User: What is the target?

Model: It is a Tsi6 domain-containing protein from Bacteroidota, possibly just one domain of it.

User: Here is its sequence: MTNTENLRNACEAASQVFAKINKGRYIDLQSKLEYCIGSYDHDKNPVGLYEFGEVAVMELKAFKEQNPRKVNKKIIEDLEKSLKS

The starting binder is an antibody Fv, with these heavy and light chains: VH: QVQLVQSGAEVKKPGASVKVSCRASGYIVSRAAISWVRQAPGQGLEWMGWIIHGAGKRDYSQKLQGRVTMTTDTSTNTVYMELRTLQSDDTAVYYCARMSKWDVVIETPAQANVWGQGTTVTVSS VL: DVVMTQSPLSLPVTLGQPASISCRSSQSLLDPFGEISLNWFQQGPGQSPRRLIYKASNRASGVPDRFSGSGSGTDFTLKISRVEAEDVGVYYCMQKAHSPYTFGGGTKVEIK

Computed backbone of the complex, before any changes:
Amino acid sequence: MTNTENLRNACEAASQVFAKINKGRYIDLQSKLEYCIGSYDHDKNPVGLYEFGEVAVMELKAFKEQNPRKVNKKIIEDLEKSLKS
Amino acid sequence: QVQLVQSGAEVKKPGASVKVSCRASGYIVSRAAISWVRQAPGQGLEWMGWIIHGAGKRDYSQKLQGRVTMTTDTSTNTVYMELRTLQSDDTAVYYCARMSKWDVVIETPAQANVWGQGTTVTVSS
Amino acid sequence: DVVMTQSPLSLPVTLGQPASISCRSSQSLLDPFGEISLNWFQQGPGQSPRRLIYKASNRASGVPDRFSGSGSGTDFTLKISRVEAEDVGVYYCMQKAHSPYTFGGGTKVEIK
């Protein structure tokens, strides 16, 4: 129960990183994360958060590799932890 | 490599219950939706429902509502499907499958589409 | 429930020739992102199904490029450009835009 709230908050943090990038496929991913956050806030169904959270980890890692100062490693670590709990 | 391994075949009488297990192994360490799909002899595929761990969230086919229960055991990475009040037309192969709700271009371990080997349940009078 | 109608039910094909399978849905399959929630599965004899196509036209990982999907609205097609012996089996379309998820009735492909 609190574990899915942690996931929701970690997805929101990832969404804010993608909103700052604001280009290309990151716009689409950010929009999908925001939809799934809203859906979770409504009915507490975390399925979208798990599914797009996994995509977000992969995309954040790839982006950080080319832009190391634009992604705080804690955001990735918190999201990974939340996906595994 | 993600694998779903199911429990063995079962023979049941009408009115009994059956509980089929589906154990996940490989790269799946997150809580993802597992669907159950059945196939009666010589028939097509019928979706029964799905379950995710974490929020107690389940969604069952309306046709089976009240007779089906899906549960999980996170310590063993196993999901269960229990079907109660069995009838002869419940004779089928029962599959568990990783069926993500949302498809993406790049598949992640949580979104890999993987099927168990199937569990034959025979209900005979 | 969304009804998925496949045709033909049986499709005997000569090796090396094309095959085409139709699937029609009773409702739109657009999801909230405007993407088509239509999958194609293949089930070989005695085997579990495997996914071939997602979002109507995207090949799943490891699926040969002789498989292609197309369609929009409510009408969808799976094509095999050159049928090989390993393509024998039953093919199903499936929608997951609406609960409950529903499959087409299947199309049995066999070599004649």
């Amino acid at each position: 129960m609190t574990n899915t709230e942690n996931l929701r908050n970690a997805c929101e943090a990832a969404s804010q990183v993608f909103a700052k990038i604001n280009k290309g496929r990151y716009i689409d991913l950010q929009s999908k994360l925001e939809y799934c956050i809203g859906s979770y806030d409504h009915d507490k169904n975390p399925v979208g958060l798990y599914e797009f959270g996994e995509v977000a980890v992969m995309e954040l890692k790839a982006f950080k590799e080319q832009n190391p100062r634009k992604v705080n490693k804690k955001i990735i670590e918190d999201l990974e932890k939340s996906l595994k709990s | 490599q993600v694998q779903l391994v199911q429990s063995g075949a079962e023979v049941k009488k009408p009115g009994a219950s059956v509980k089929v297990s589906c154990r996940a192994s490989g790269y799946i360490v997150s809580r993802a939706a597992i669907s159950w799909v059945r196939q009666a002899p010589g028939q097509g595929l019928e979706w029964m429902g799905w379950i995710i761990h974490g929020a107690g969230k389940r969604d069952y086919s309306q046709k089976l509502q009240g007779r089906v229960t899906m549960t999980t055991d996170t310590s063993t990475n196993t999901v269960y499907m229990e079907l109660r009040t069995l009838q002869s037309d419940d004779t089928a192969v029962y599959y568990c499958a990783r069926m993500s709700k949302w498809d993406v271009v790049i598949e992640t371990p949580a979104q890999a589409n993987v099927w168990g080997q199937g569990t034959t349940v025979t209900v005979s009078s | 429930d969304v009804v998925m109608t496949q045709s033909p039910l049986s499709l005997p094909v000569t090796l090396g020739q094309p095959a085409s399978i139709s699937c029609r849905s009773s409702q739109s399959l657009l999801d909230p992102f405007g993407e088509i929630s239509l999958n194609w599965f293949q089930q070989g004899p005695g085997q579990s199904p495997r996914r071939l196509i997602y979002k109507a036209s995207n090949r799943a990982s490891g699926v040969p490029d002789r498989f292609s999907g197309s369609g929009s609205g409510t009408d969808f097609t799976l094509k095999i450009s050159r049928v090989e012996a390993e393509d024998v089996g039953v093919y199903y379309c499936m929608q997951k835009a609406h609960s409950p998820y529903t499959f087409g009735g299947g199309t049995k492909v066999e070599i004649k």

Where is the site?

Model: It covers a mostly helical surface, including target Lys32, Tyr35, Val47, Tyr50, Glu51, Phe52, Glu54 and Met58, plus the loop around Pro46. Numbering runs sequentially along each chain, without an antibody scheme. All structures and outcomes here are computational predictions, untested by experiment. Each variant is compared with the reference, the best design so far.

User: What happens with heavy Gly54→Asp and Thr108→Ile?

Model: Gly54 has no steady contact, while Thr108 rests against target Glu54 and Met58. The pair is predicted to weaken binding greatly, and no reliable pose emerges. Adding negative charge near an acidic site or losing a hydroxyl could be responsible.

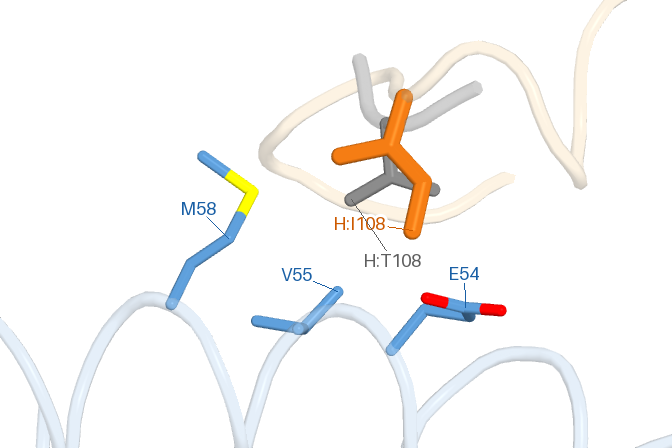
Heavy Thr108→Ile beside target Glu54, Val55 and Met58, with the old side chain gray, the new orange and the target blue. The close-ups each come from a single predicted structure, whose polar contacts are dashed; only those that persist from model to model count as bonds in the text.

User: And heavy Ile52→Leu with light Phe33→Leu?

Model: Ile52 touches target Pro46 and Val47, and Phe33 lies against target Lys32, Tyr35 and Phe52. Predicted binding weakens sharply, with no dependable pose. Leucine may be a poor substitute for a flat ring among aromatic neighbors, though either mutation could contribute.

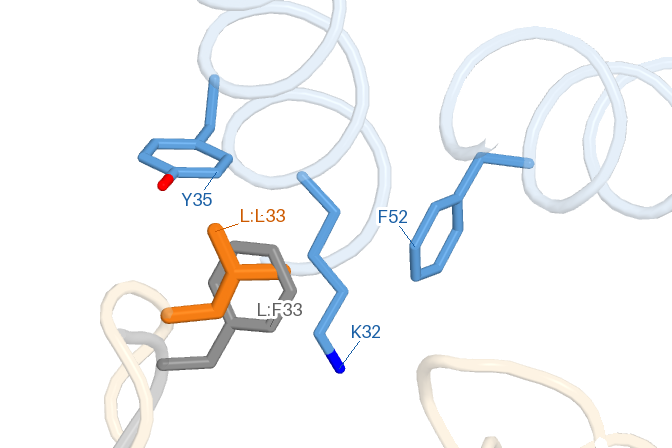
Light Phe33→Leu beside target Lys32, Tyr35 and Phe52.

User: What if light Phe33→Leu comes with heavy Ser30→Asn?

Model: Ser30 hydrogen-bonds to target Glu54, and Phe33 has the same aromatic neighbors. This too is predicted to weaken binding greatly, leaving the pose uncertain. Suspicion falls on the shared Phe33 mutation.

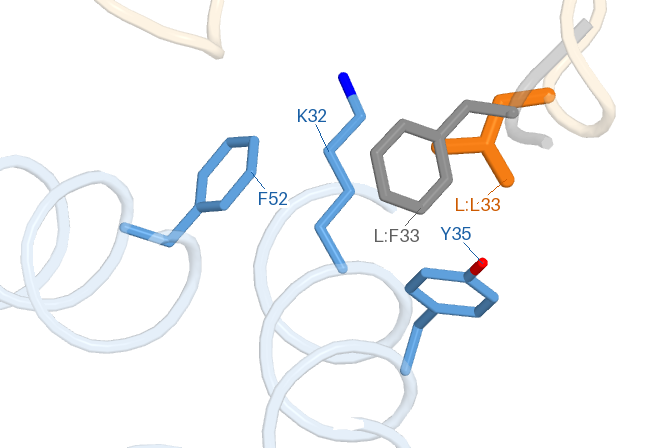
Light Phe33→Leu, overlaid on the reference pose, near target Lys32, Tyr35 and Phe52.

User: How about heavy Val29→Thr and light Phe33→Met?

Model: Val29 only grazes target Leu83 and Lys84, whereas Phe33 is well engaged. The prediction is much weaker binding and no settled pose. Methionine is hydrophobic but flexible, and perhaps cannot replace a rigid ring.

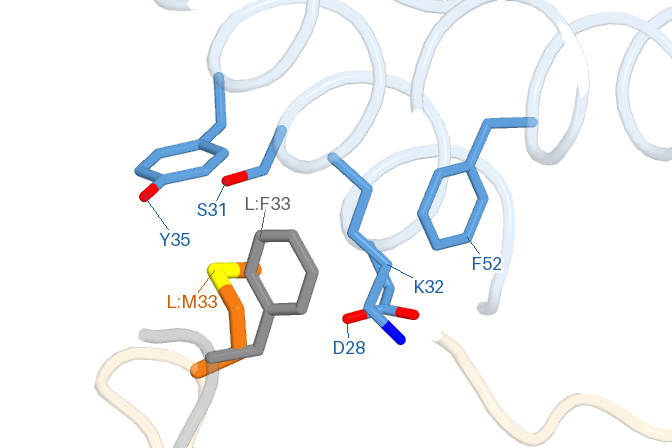
Light Phe33→Met, overlaid on the reference pose, near target Lys32, Tyr35 and Phe52.

User: What about heavy Arg31→Pro and Ser100→Lys?

Model: Arg31 leans on target Tyr50, and Ser100 brushes target Glu51. This variant is predicted to strengthen binding and becomes the reference. Pro31 keeps the Tyr50 contact, while Lys100 reaches Glu51 more fully. Proline may steady its loop and a positive side chain plausibly suits the glutamate, but their effects cannot be separated.

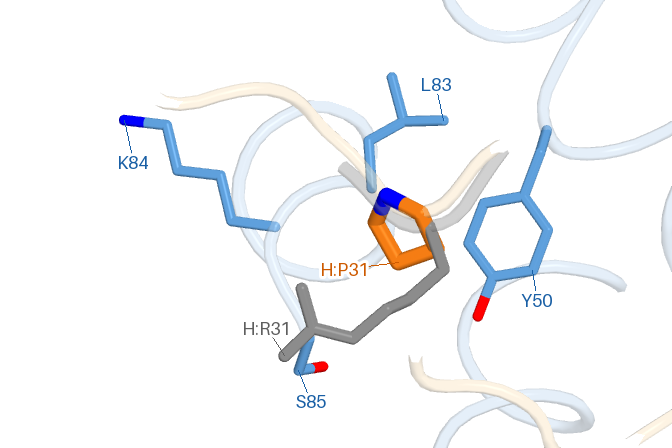
Heavy Arg31→Pro beside target Tyr50, Lys84 and Ser85.

User: Now heavy Ile106→Arg with light Phe33→Tyr?

Model: Ile106 contacts target Met58, and Phe33 still meets target Lys32, Tyr35 and Phe52. Binding is predicted to weaken severely, without a trustworthy pose. Tyrosine keeps the ring, so its hydroxyl may not fit, or arginine may be unwelcome beside methionine.

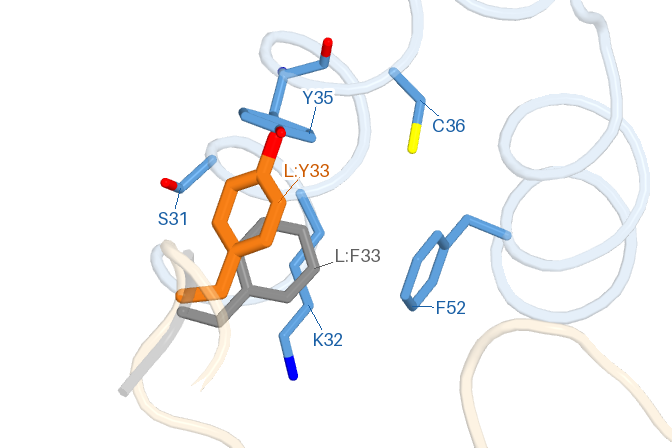
Light Phe33→Tyr, overlaid on the reference pose, near target Lys32, Tyr35, Cys36 and Phe52.

User: What do heavy Pro31→Thr and Ala55→Tyr do?

Model: Both original residues touch target Tyr50. Replacing them is predicted to weaken binding greatly, and the pose becomes unreliable. Tyrosine may be too bulky here, or threonine may loosen the loop.

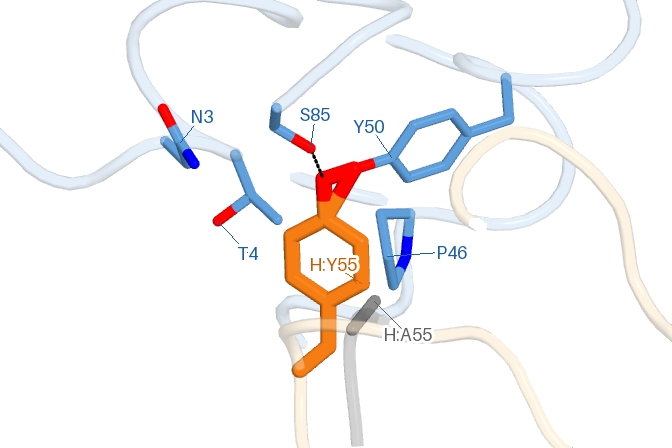
Heavy Ala55→Tyr beside target Pro46, Tyr50 and Ser85.

User: And heavy Lys57→Glu with Lys101→Thr?

Model: Lys57 meets target Asn45 and Pro46. Lys101 lies along target Val47, and its backbone hydrogen-bonds to target Glu51. Much weaker binding is predicted, with no convincing pose. Removing two positive charges and adding a negative one probably suits this acidic surface poorly.

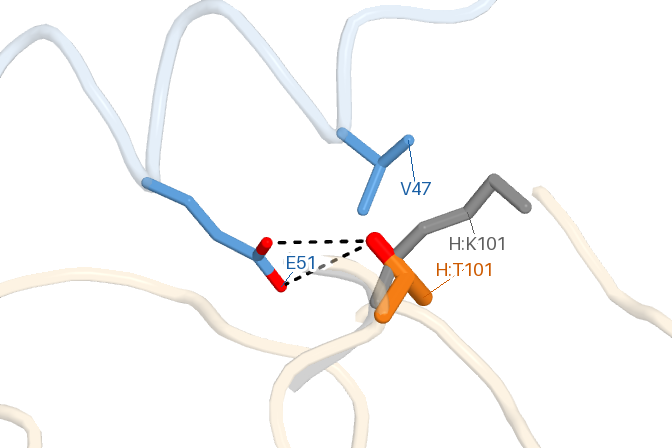
Heavy Lys101→Thr beside target Val47 and Glu51.

User: What follows from heavy Pro31→Arg and light Pro32→Gly?

Model: The prolines rest on target Tyr50 and Tyr35, respectively. Their loss is predicted to weaken binding. Arg31 keeps Tyr50 and hydrogen-bonds to the backbone of target Lys84 and Ser85, but Gly32 hardly reaches Tyr35. Heavy Val104 and Ile106 also lose target Val55 and Met58, respectively. The new bonds apparently cannot offset lost packing or rigidity.

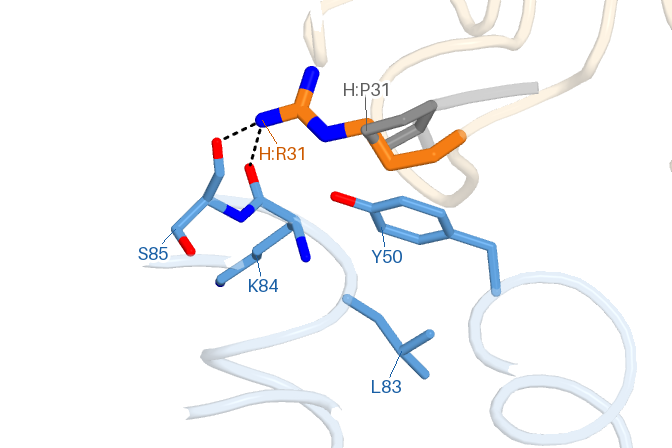
Heavy Pro31→Arg beside target Tyr50, Lys84 and Ser85.

User: How does heavy Ile52→Leu fare with heavy Gln111→Tyr?

Model: Ile52 touches target Pro46, Val47 and Tyr50, while Gln111 hydrogen-bonds to target Glu54 and the Glu51 backbone. Predicted binding is about unchanged, so the reference stays. Leu52 keeps the same partners, Tyr111 contacts Glu54 without those bonds, and heavy Ile106 loses target Met58. Leu52 seems tolerable, which further implicates light Phe33→Leu in their earlier pairing.

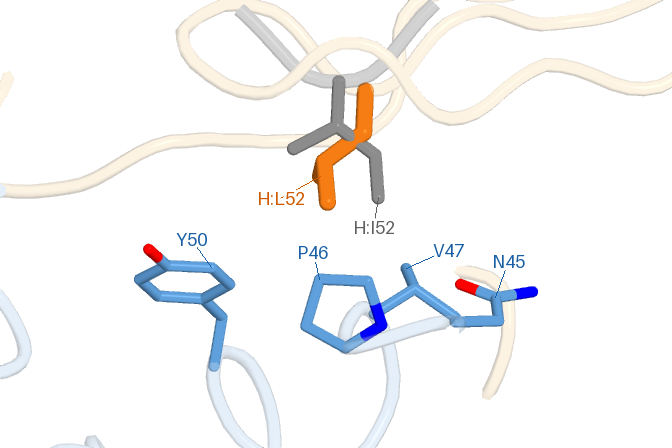
Heavy Ile52→Leu beside target Pro46, Val47 and Tyr50.

User: And heavy Ile52→Leu with heavy Val29→Phe?

Model: Ile52 has those same partners, and Val29 now has no steady contact. The combination is predicted to strengthen binding, and both mutations carry forward. Leu52 preserves the packing, and Phe29 makes no lasting contact either. Heavy Lys57 gains a hydrogen bond to the target Asp43 backbone, although light Lys55 approaches the like-charged target Lys32. Phe29 might reshape its loop, but the contacts do not clearly explain the gain.

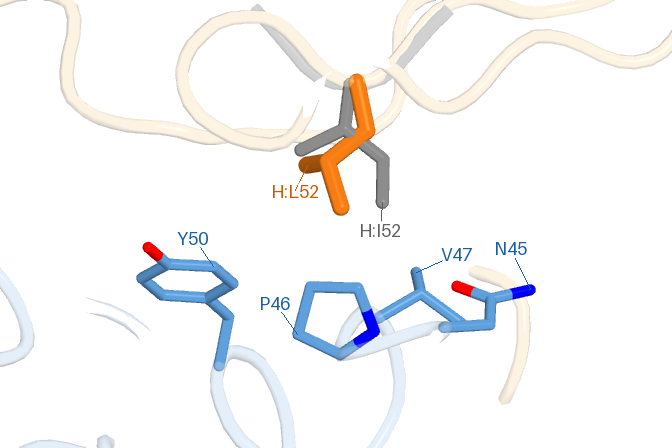
Heavy Ile52→Leu with target Asn45, Pro46, Val47 and Tyr50.

User: What about heavy Thr108→Tyr and light Phe33→Gly?

Model: Thr108 hydrogen-bonds to target Glu54 and touches Met58, while Phe33 sits against target Lys32, Tyr35 and Phe52. The variant is predicted to weaken binding drastically and has no reliable pose. Glycine removes the ring entirely, and tyrosine may crowd the target helix.

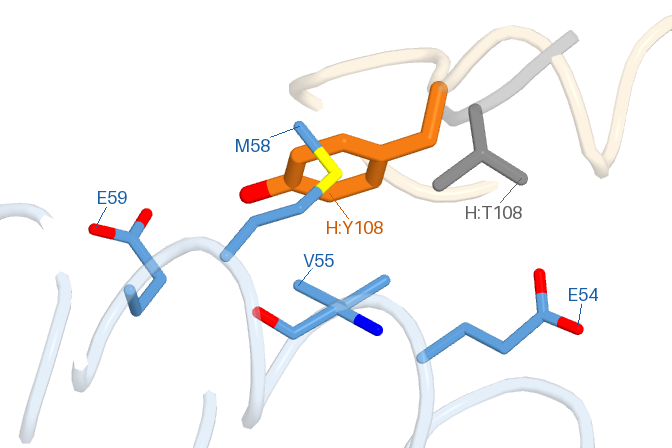
Heavy Thr108→Tyr, overlaid on the reference pose, near target Glu54, Val55 and Met58.

User: What happens with heavy Lys100→Arg and Trp102→Tyr?

Model: Lys100 contacts target Glu51. Trp102 touches target Tyr35 and Phe52, and its backbone bonds to Glu51. Together the mutations are predicted to strengthen binding, giving a new reference. Arg100 adds a hydrogen bond to the Glu51 backbone, while Tyr102 trades Tyr35 for target Gly48 and keeps its other contacts. Heavy Lys57 and Gln111 lose their bonds to the target backbone. Arginine's branched tip or a snugger fit for the smaller ring may outweigh those losses.

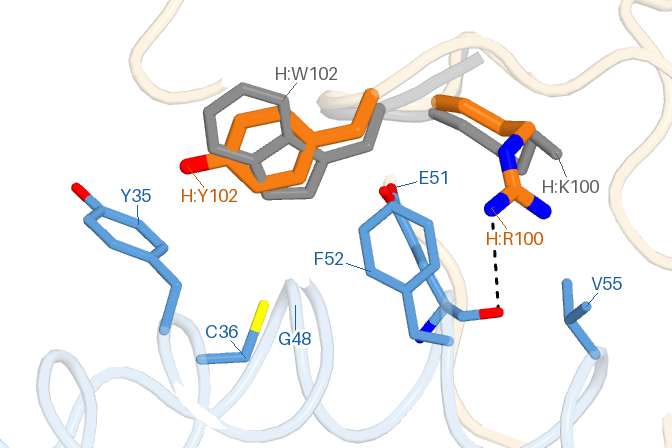
Heavy Trp102→Tyr and Lys100→Arg beside target Tyr35, Gly48, Glu51 and Phe52.

User: And heavy Ala55→Val with light Leu29→Val?

Model: Ala55 now just skims target Tyr50, and Leu29 has no steady contact. Stronger binding is predicted, so both join the reference. Heavy Val55 nestles against target Pro46 and Tyr50, and heavy Trp50 gains target Val47. Valine plausibly fills a gap too small for tyrosine. Light Val29 stays off the interface, though it could help indirectly.

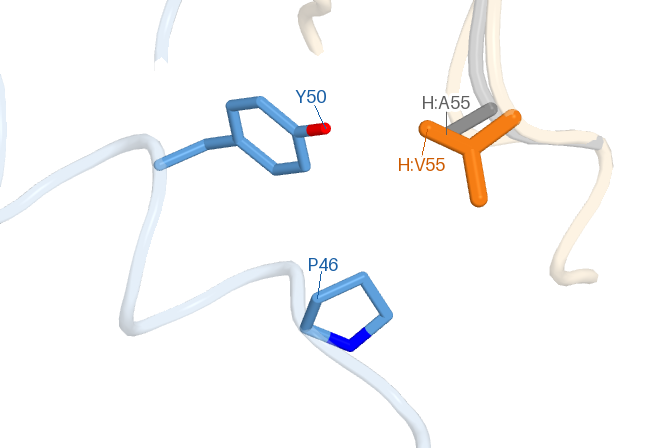
Heavy Ala55→Val beside target Pro46 and Tyr50.

User: What do heavy Val104→Pro and Gln111→Leu do?

Model: Val104 touches target Phe52, and Gln111 touches target Glu54. This pair is predicted to weaken binding. Pro104 has no steady contact, and Leu111 shifts to target Met58. Heavy Val55 loses target Pro46, and heavy Thr108 loses Met58. Proline may distort CDR-H3, and leucine is a poor chemical partner for glutamate.

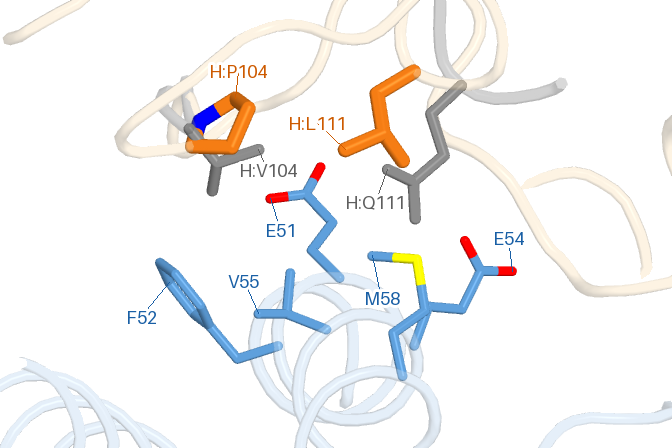
Heavy Gln111→Leu and Val104→Pro beside target Phe52, Glu54 and Met58.

User: How about heavy Ser30→Tyr and Ala33→Val?

Model: Ser30 hydrogen-bonds to target Glu54 and the Leu83 backbone, while Ala33 grazes target Val47 and Glu51. Binding is predicted to stay about the same, and neither mutation is kept. Tyr30 lies against target Glu54, Leu83 and Lys84, Val33 remains marginal, and heavy Leu52 and Val55 lose target Pro46. The new packing may roughly balance the losses.

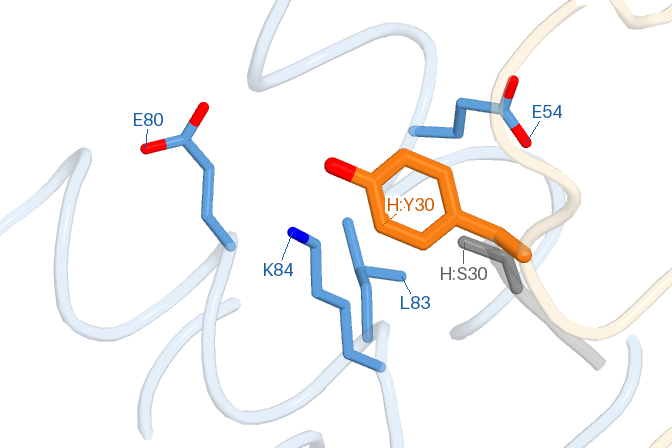
Heavy Ser30→Tyr beside target Glu54, Leu83 and Lys84.

User: What about heavy Ser30→Asp with light Phe33→Ile?

Model: Ser30 makes those hydrogen bonds, and Phe33 contacts target Lys32, Tyr35 and Phe52. The variant is predicted to weaken binding greatly. Ile33 keeps the same neighbors, but Asp30 loses the bonds and puts negative charge beside target Glu54. Heavy Arg100 swaps its Glu51 backbone bond for a salt bridge to Glu54, and heavy Thr108 loses target Met58. Repulsion and the missing ring could both contribute.

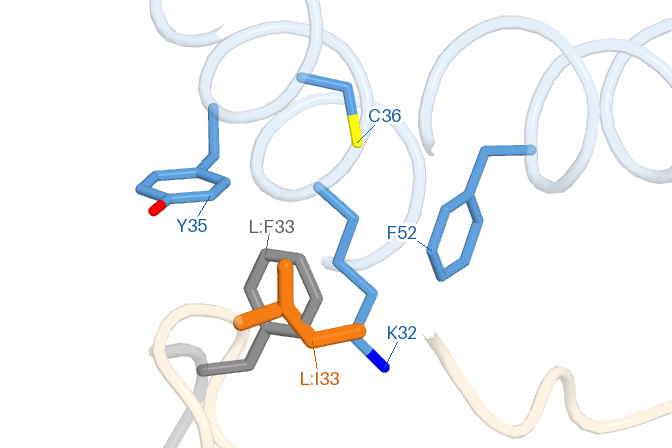
Light Phe33→Ile beside target Lys32, Tyr35 and Phe52.

User: And heavy Ile28→Thr with Ile106→Tyr?

Model: Ile28 has no steady contact, and Ile106 now only brushes target Met58. Little change in binding is predicted, so the reference stands. The replacements are equally peripheral, which probably explains the tolerance.

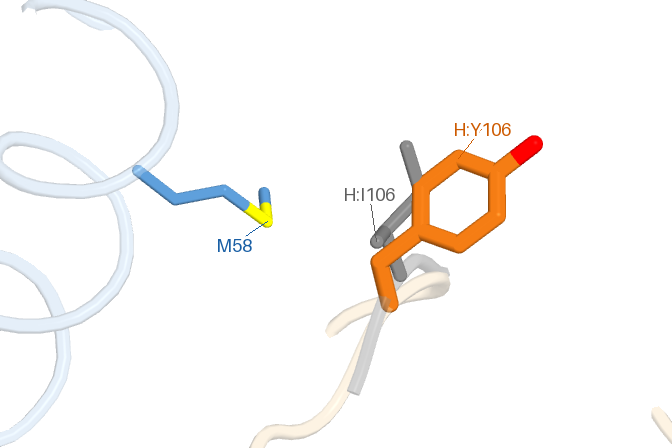
Heavy Ile106→Tyr beside target Met58.

User: Which design is best overall?

Model: It is the variant that introduced heavy Val55 and light Val29: VH: QVQLVQSGAEVKKPGASVKVSCRASGYIFSPAAISWVRQAPGQGLEWMGWILHGVGKRDYSQKLQGRVTMTTDTSTNTVYMELRTLQSDDTAVYYCARMRKYDVVIETPAQANVWGQGTTVTVSS VL: DVVMTQSPLSLPVTLGQPASISCRSSQSVLDPFGEISLNWFQQGPGQSPRRLIYKASNRASGVPDRFSGSGSGTDFTLKISRVEAEDVGVYYCMQKAHSPYTFGGGTKVEIK

It carries heavy Val29→Phe, Arg31→Pro, Ile52→Leu, Ala55→Val, Ser100→Arg and Trp102→Tyr, plus light Leu29→Val. It is predicted to bind much more strongly than the start, with a confidently modelled interface.

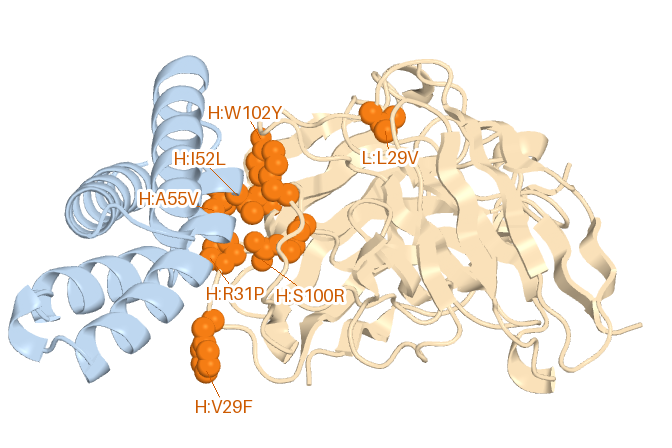
The whole final complex, with the target pale blue, the binder pale orange and side chains that differ from the start as orange spheres.

User: What does this target want from a binder?

Model: Because mutations came in pairs, single-residue preferences are inferences. The predictions favor phenylalanine at light 33 against target Lys32, Tyr35 and Phe52, since every variant replacing it fares much worse. Beside it, light Pro32 covers Tyr35 and light Glu35 forms a salt bridge with Lys32.

Around target Glu51, they favor positive side chains at heavy 100 and 101 and tyrosine at 102, with the backbones of 101 and 102 bonding to the glutamate. Target Pro46, Val47 and Tyr50 suit compact hydrophobic partners such as heavy Pro31, Leu52 and Val55. Heavy Val104 covers target Phe52, Thr108 meets target Met58, and Ser30 offers target Glu54 a hydrogen bond.

They argue against new acidic residues at heavy 30, 54 or 57, large rings at heavy 55 or 108, and proline at heavy 104.